The target is a bacterial metal-binding protein.

Target sequence: MEKGKFKMKSDMTKYVEKAKELGAYNAKIISTDTIKTGAWTILKCRYGCKNYNTSYCCPPKTPSYKEIQNIIDCYSTGLIVQSKSDLAATTKIINKLENEIFLSGYYKAFGFGAGPCRLCEKCNMEHCAHPQEARPSMEACGIDVFATVRESGFPIEVLKGEKNESKNELNCYGLILIE

Starting minibinder sequence: MSEEAYKEYMKKSPKEIDEIARKMLRKLLGMSDEEIDEVLADIAARFALMPKVEQFYYEEKEKQ

The predicted pose of the binder on its target:
């Protein structure tokens, strides 16, 4: 049988609850077929982020959208995690979840955090000093976060112009590729 | 991790890295040799495991 046995997917629902216990606002198990990548994602990083080319977890050191699509194609199931306010907290949730999922037997579990890496004062651009903890964001790797959340049927609050358009309220998303 | 352990890790051959990966999978996941062979034949798994293999090496080194 291919990867992604029904029993394993049923076991994964406990990680939705674990994410919430760790501080996530919401979380959902998804098919990796719903993850959207695209060349346009680099434009935001290259021209809209001061951290471009400053760490191993930022472009251009991270996979391109084509490279990340090839990686995603090796998986069938993932977990999207939503946090409402804190990029660093979101990445910590991803780190803890990835480790628990790995120790449960999902040997290729791999997480994507939120925002830039903040583990070192100055990043060693040739080799990461924190291999277990450092994780890039989805956008840094060519994943279109908004399209992915929309396509997955992720149960998020739909933001209306009246309530959230002017607040710049932060919704942080992480992802774990499980199996 | 120490800078010394990092430098030692960076010098290891692919075969040596493979043996560290196998030790990790046996110890942490309880895998048999056959299961480990199947995991490491999966190229995506090998690359996804690399950060954990490196971290495992440092943690085992600290115990010595």
């Amino acid at each position: 049988m291919e990867k992604g046995k029904f029993k394993m997917k049923s076991d994964m629902t406990k990680y939705v609850e674990k994410a919430k216990e760790l501080g996530a606002y919401n979380a959902k198990i998804i098919s990796t077929d719903t993850i959207k990548t695209g060349a346009w994602t680099i434009l935001k990083c290259r021209y809209g982020c001061k951290n471009y080319n400053t760490s191993y977890c930022c472009p251009p050191k991270t996979p391109s959208y084509k490279e990340i699509q090839n990686i995603i194609d090796c998986y069938s199931t993932g977990l999207i995690v939503q946090s409402k306010s804190d990029l660093a907290a979101t990445t910590k949730i991803i780190n803890k979840l990835e480790n628990e999922i790995f120790l449960s037997g999902y040997y290729k579990a791999f997480g994507f955090g939120a925002g830039p890496c903040r583990l070192c004062e100055k990043c060693n651009m040739e080799h990461c000093a924190h291999p277990q903890e450092a994780r890039p964001s989805m956008e840094a790797c060519g994943i279109d976060v908004f399209a992915t959340v929309r396509e997955s049927g992720f149960p998020i609050e739909v933001l209306k112009g009246e309530k959230n358009e002017s607040k710049n309220e932060l919704n942080c998303y992480g992802l774990i590729l499980i199996e | 991790m120490s800078e010394e352990a990092y430098k030692e890790y960076m010098k290891k051959s692919p075969k040596e890295i493979d043996e560290i990966a196998r030790k990790m999978l046996r110890k942490l996941l309880g895998m048999s040799d056959e299961e480990i062979d199947e995991v490491l034949a999966d190229i995506a798994a090998r690359f996804a495991l690399m950060p954990k293999v490196e971290q495992f090496y440092y943690e085992e080194k600290e115990k010595q």

All structures and outcomes below are computed predictions, and none has been checked by experiment.

## Round 1: A44K and E54I

With A44K and E54I in place, the binder is predicted to fall far short of the starting design, which serves as the reference. In the binder's fourth helix, Ala44 originally rests against target Cys74, while Glu54 hydrogen-bonds to target His127 and touches Pro131. The variant has no reliable binding pose, so either crowding by lysine or the loss of glutamate's polar group could be responsible.

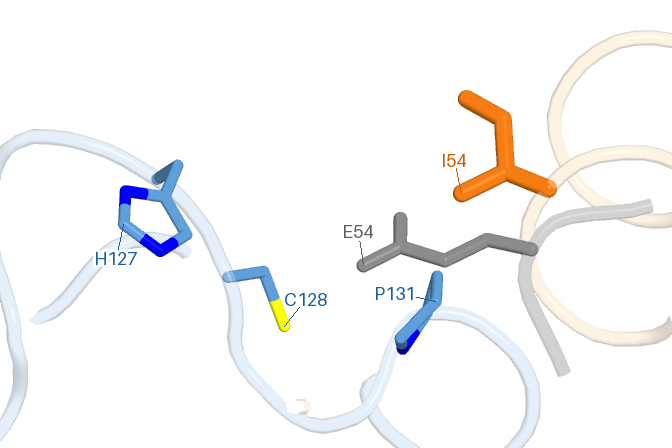
E54I, with the old side chain in gray, the new one in orange, and target His127, Cys128 and Pro131 in blue. In every panel, a dashed line is a polar contact in that particular model; some don't hold up in repeat predictions, and the text doesn't count them.

## Round 2: A48F

If A48F is tested, it is expected to come out far behind the reference. Binder Ala48, in helix 4, lies against target Lys108, and the phenylalanine variant cannot be placed with confidence. A likely explanation is that a space suited to a methyl group cannot hold an aromatic ring.

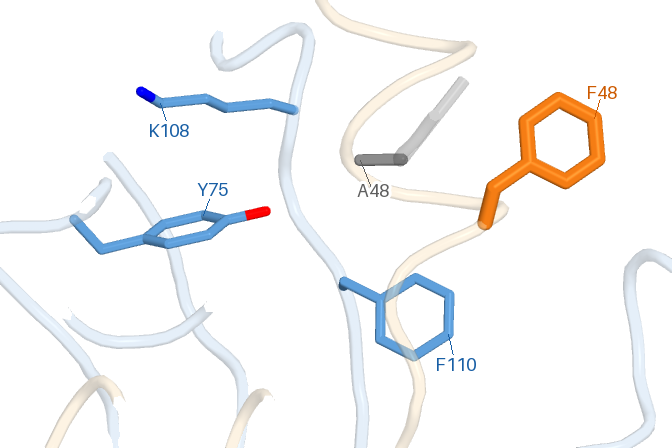
A48F overlaid on the reference pose, with target Tyr75, Lys108 and Phe110.

## Round 3: M10L and P51N

Assessed with M10L and P51N, the modelled binder greatly underperforms the reference. Its Met10, in helix 1, only grazes target His127, whereas Pro51, in helix 4, sits against target Pro131. Asparagine would replace a nonpolar ring contact with a polar amide, but the variant's pose is uncertain and neither mutation is tested alone.

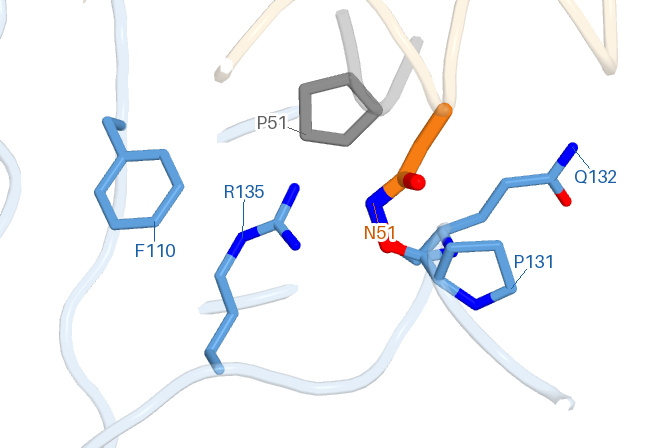
P51N with target Phe110, Pro131, Gln132 and Arg135.

## Round 4: M24E and V39Q

After M24E and V39Q, predicted affinity for the target decreases sharply. Binder Met24, in helix 2, brushes target Phe102, and Val39, in helix 3, leans on target Tyr107. No dependable complex emerges for the variant. Both replacements are polar, and stripping water from them beside aromatic rings may cost more than it returns.

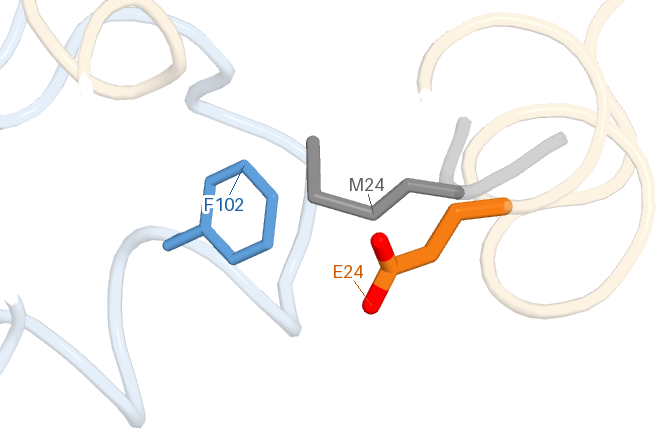
M24E overlaid on the reference pose, with target Phe102.

## Round 5: M1Y and K52Y

Computed against the reference, M1Y with K52Y is strongly negative for binding. The binder's N-terminal Met1 touches target Ala129. Its Lys52, in helix 4, forms a salt bridge with target Glu98 and lies along Phe102, though close to the like charge of Arg135. Tyrosine cannot keep that salt bridge, which may help explain why the variant finds no convincing pose.

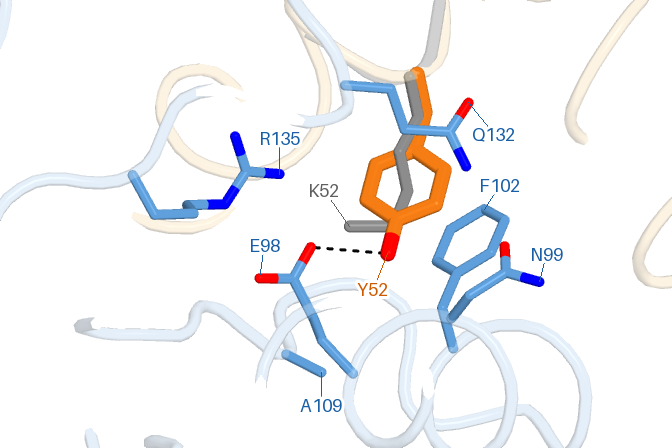
K52Y with target Glu98, Asn99, Phe102, Ala109, Gln132 and Arg135.

## Round 6: M1E and Y58F

With M1E and Y58F in place, the modelled binder appears to roughly match the reference, which is retained. Glu1 makes less contact with target Ala129 than methionine does, and Phe58, in helix 4, gives up tyrosine's faint contacts with target His127 and Pro131. Binder Lys52 gains a contact with target Gln132. These small changes may be unimportant or may cancel.

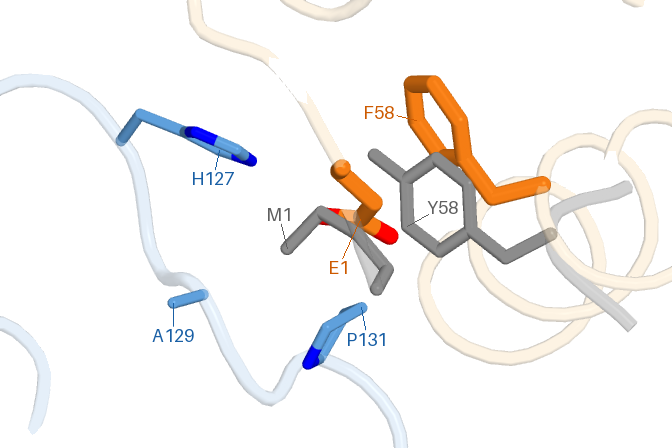
M1E and Y58F with target His127, Ala129 and Pro131.

## Round 7: A44S and K52M

If A44S and K52M are tested together, the prediction puts them far behind the reference. Serine adds a hydroxyl where binder Ala44 meets target Cys74. Methionine keeps much of lysine's length but lacks the charge that pairs with target Glu98. Lost charge is again a plausible cause, although there is no trustworthy pose and serine may contribute.

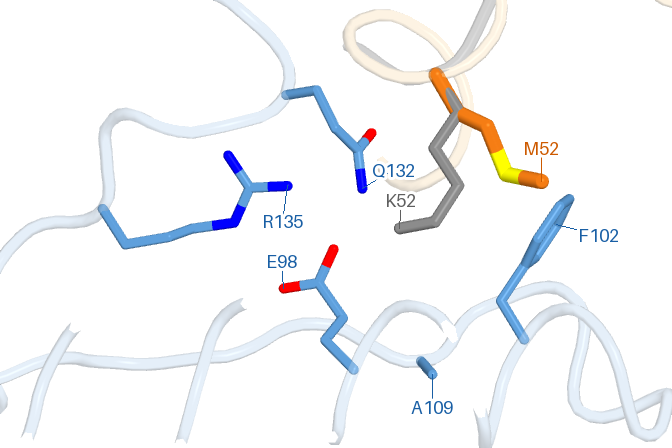
K52M overlaid on the reference pose, with target Glu98, Phe102, Ala109, Gln132 and Arg135.

## Round 8: Q55Y

Assessed with Q55Y alone, the binder is predicted to perform far worse than the reference. Its Gln55, in helix 4, normally nestles against target Gln132, but the variant's placement is unresolved. A large, rigid ring probably fits this polar neighbour less readily than a flexible amide side chain does.

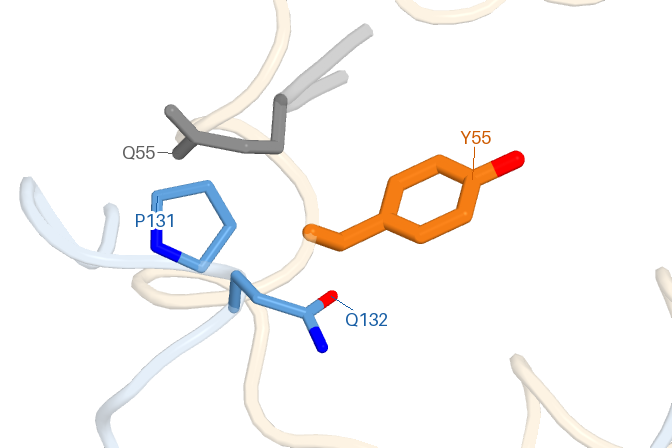
Q55Y overlaid on the reference pose, with target Pro131 and Gln132.

## Round 9: M1Q

Following M1Q, affinity for the target is expected to increase. Where binder Met1 simply touches target Ala129, Gln1 hydrogen-bonds to that residue's backbone, which probably accounts for the gain. Even a nonpolar target residue offers polar partners through its main chain. The M1Q design becomes the reference.

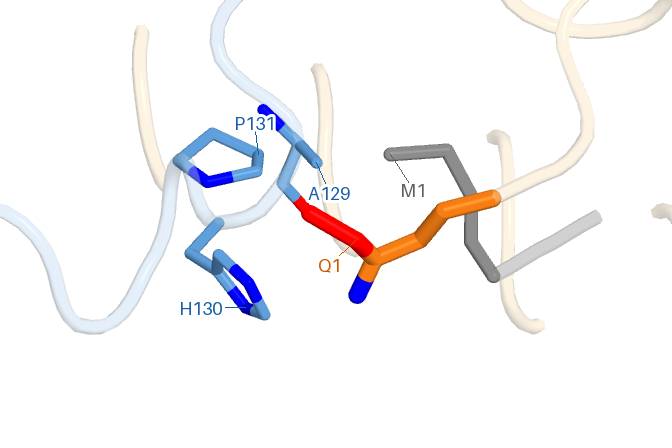
M1Q with target Ala129, His130 and Pro131.

## Round 10: A44G and K52R

Computed against the new reference, A44G with K52R is strongly unfavorable for binding. Binder Gly44 loses alanine's contact with target Cys74. Arg52 keeps the salt bridge to target Glu98 and the contact with Phe102, while adding a hydrogen bond to Asn99 and packing against Gln132. The contacts cast more suspicion on glycine, which also tends to loosen helices, but this pair cannot separate the two effects.

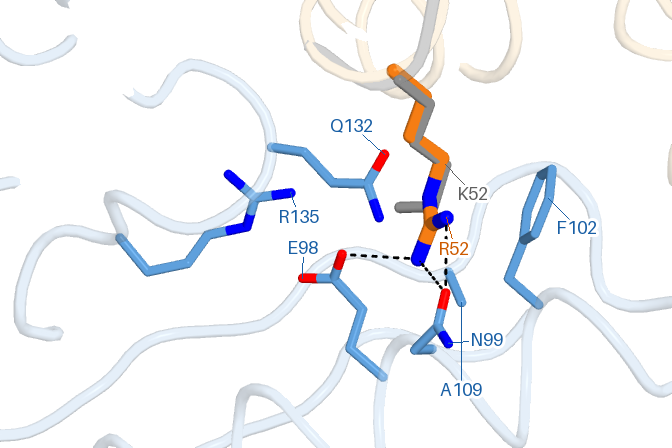
K52R with target Glu98, Asn99, Phe102, Ala109, Gln132 and Arg135.

## Round 11: Y6D and A45R

With Y6D and A45R in place, the binder is predicted to underperform the reference by a wide margin. Its Tyr6, in helix 1, hydrogen-bonds to the backbone of target Glu126 and rests on His127, while Ala45, in helix 4, tucks against target Tyr107 and Lys108. Aspartate may be too short, and arginine too large beside a like charge, but no reliable pose supports either idea.

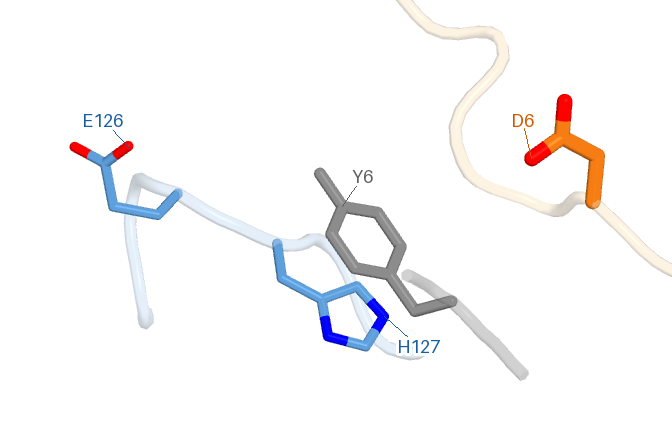
Y6D overlaid on the reference pose, with target Glu126 and His127.

## Round 12: K52R and E54R

If K52R and E54R are tested, they are expected to trail far behind the reference. There, binder Lys52 pairs with target Glu98 and Glu54 touches target Pro131, whereas the variant's contacts cannot be established. Arginine preserves the charge at 52 but reverses it at 54, possibly making this stretch too positive near target Arg135.

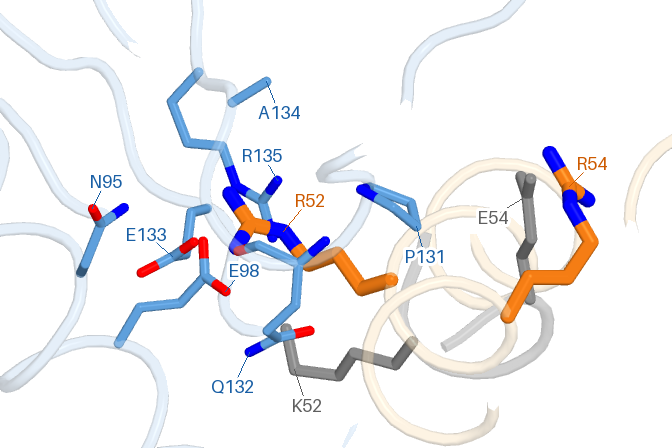
K52R and E54R overlaid on the reference pose, with target Asn95, Glu98, Pro131, Gln132 and Arg135 among the residues drawn.

## Round 13: A48Y

Assessed with A48Y, the modelled binder does far worse than the reference. Its Ala48 fits against target Lys108 and Phe110, and tyrosine, like phenylalanine earlier, leaves no credible pose. Two isolated aromatic substitutions now suggest that room here is limited.

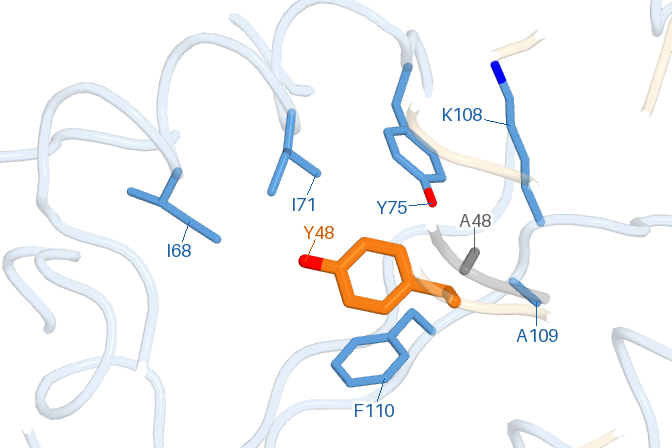
A48Y with target Ile68, Ile71, Tyr75, Lys108, Ala109 and Phe110.

## Round 14: I43P and K52R

On introducing I43P and K52R, predicted affinity increases. Binder Arg52 retains lysine's interactions with target Glu98 and Phe102, hydrogen-bonds to Asn99, and meets Gln132 through both packing and a backbone hydrogen bond. Its broad guanidinium group is well suited to engaging several polar partners. Binder Glu3, Leu28 and Gln55 also gain contacts with target His127, Phe102 and Pro131, respectively.

Position 43, at the start of helix 4, makes no lasting target contact before or after, but proline often suits a helix's first turn and may share the credit. Both mutations join M1Q in the reference.

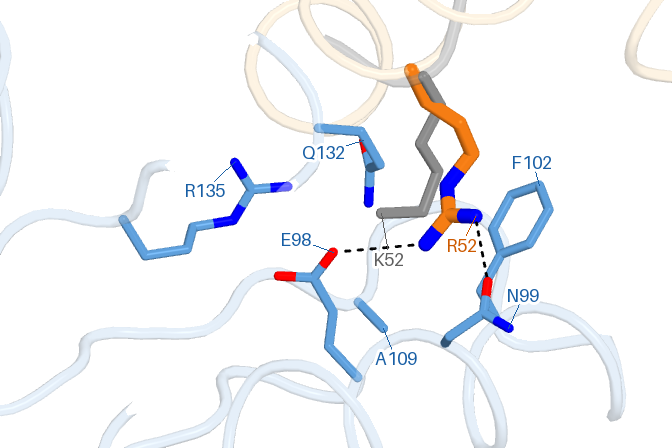
K52R with target Glu98, Asn99, Phe102, Ala109, Gln132 and Arg135.

## Round 15: R52Y

Computed against this reference, R52Y is strongly negative for binding. Binder Tyr52 still touches target Phe102 and Gln132, but a hydrogen bond and packing replace the Glu98 salt bridge, and the hydrogen bonds to Asn99 and Gln132 disappear. The contacts just gained by binder Glu3, Leu28 and Gln55 also go, although Pro51 reaches target Arg135. This single mutation suggests that aromatic packing cannot replace arginine's charge and polar network.

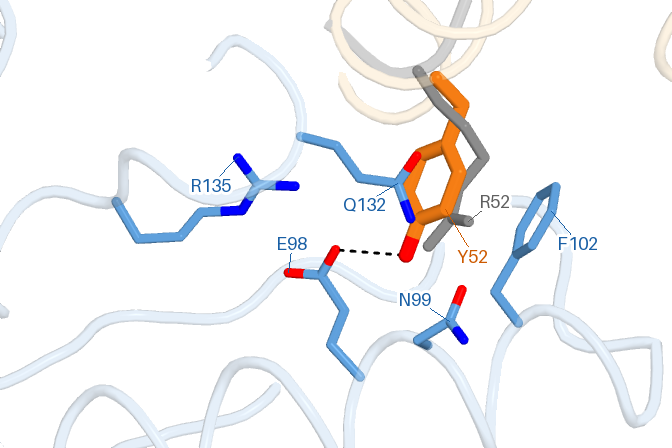
R52Y with target Glu98, Asn99, Phe102, Gln132 and Arg135.

## Round 16: V39A and A48G

With V39A and A48G in place, the modelled binder appears much weaker than the reference. Its Ala39 still reaches target Tyr107, but Gly48 loses target Lys108 and only skims Phe110. Binder Met24 replaces Leu49 against target Phe102, and Glu3 parts from target His127. Position 48 may need its methyl group, though the smaller residue at 39 could also matter.

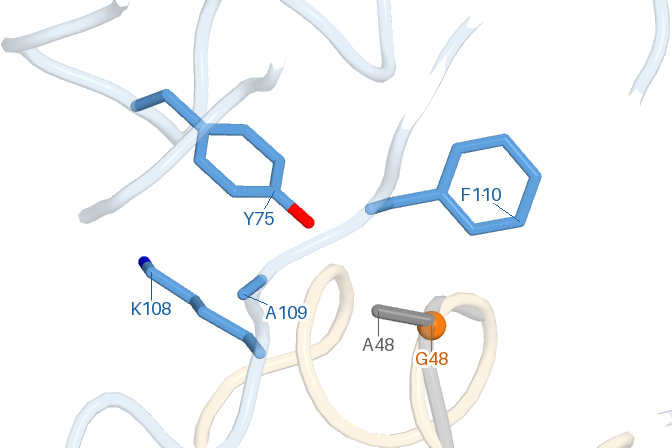
A48G with target Tyr75, Lys108, Ala109 and Phe110.

## Round 17: Y6W and R52Y

If Y6W and R52Y are tested, they are expected to come out behind the reference. Binder Trp6 stays against target His127 and hydrogen-bonds to it instead of to the Glu126 backbone. Tyr52 again forfeits the salt bridge to target Glu98 and the bond to Asn99, while binder Glu3 and Leu28 lose contacts. The setback is milder than with R52Y alone, so tryptophan may partly compensate.

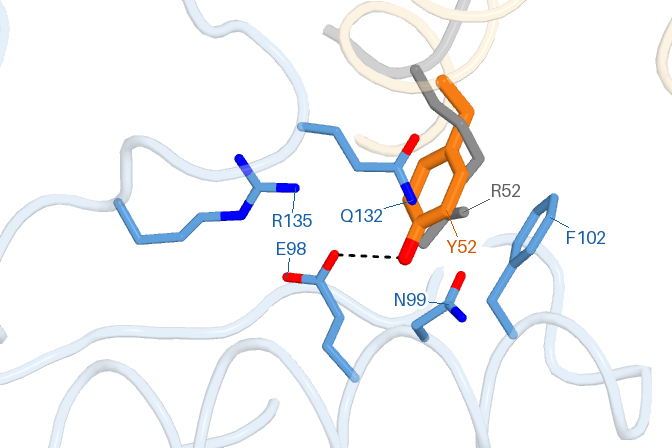
R52Y with target Glu98, Asn99, Phe102, Gln132 and Arg135.

## Round 18: A44G and M50P

Computed against the reference, A44G with M50P is positive for binding, and both are kept. Binder Gly44 trades alanine's packing against target Cys74 for glancing contacts with Cys74, Tyr75 and Lys108. Position 50, also in helix 4, has no persistent target contact as either residue. In the preceding loop, binder Asp42 gains a hydrogen bond to target Tyr107 and packs against Tyr107 and Lys108, while Glu3 loses target His127 and Tyr6 its bond to target Glu126.

A backbone adjustment may seat the loop more closely, but the mutated residues' own contacts do not explain the gain. Given round 10, glycine's effect may depend on the prolines at 43 and 50.

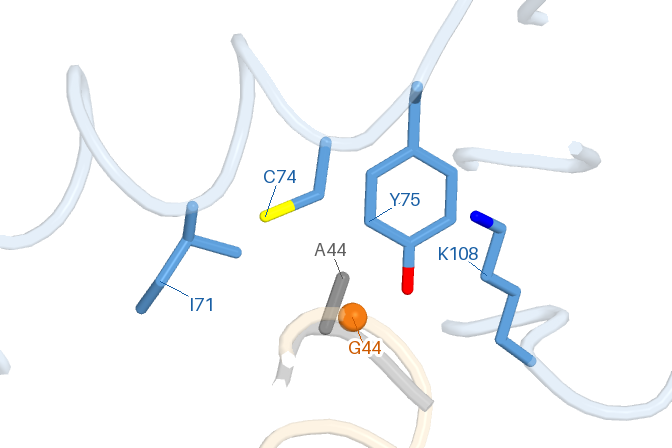
A44G with target Ile71, Cys74, Tyr75 and Lys108.

## The resulting design

The best design carries M1Q, I43P, A44G, M50P and K52R. It is predicted to bind far better than the starting design, with a confidently modelled interface.

Final sequence: QSEEAYKEYMKKSPKEIDEIARKMLRKLLGMSDEEIDEVLADPGARFALPPRVEQFYYEEKEKQ

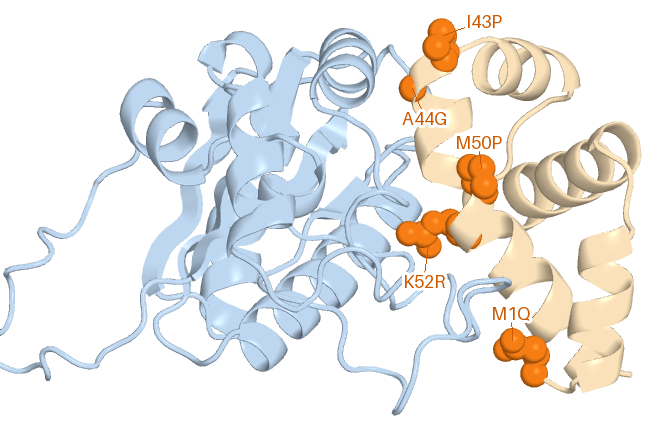
The final complex, with the target in pale blue, the binder in pale orange and side chains that differ from the start as orange spheres.

## What the predictions favor

The predictions favor a long, positive side chain at binder position 52, with arginine linking target Glu98, Asn99, Phe102 and Gln132. They also favor glutamine at position 1 for the backbone of target Ala129, and alanine at 48 against target Lys108 and Phe110.

Nonpolar binder residues cover the target's hydrophobic surface: Leu28, Leu29, Met31, Val39 and Ala45 meet the patch formed by Phe102, Leu103 and Tyr107, while Pro43 meets Cys74 and Phe47 meets Ile71 and Phe110. Binder Asp42 supplies a negative charge for target Lys108. Along the target's loop, His127 contacts binder Tyr6 and Met10, Pro131 contacts binder Pro51 and Glu54, and Gln132 contacts binder Gln55.

The clearest choices to avoid in the binder are aromatic rings at 48 and tyrosine at 52 or 55. Paired mutations argue more tentatively against polar residues at 24, 39 and 51, aspartate at 6, glycine at 48, and large positive side chains at 44, 45 and 54. Pro43, Gly44 and Pro50 are favored only in the combinations modelled, so they are best carried together with Arg52.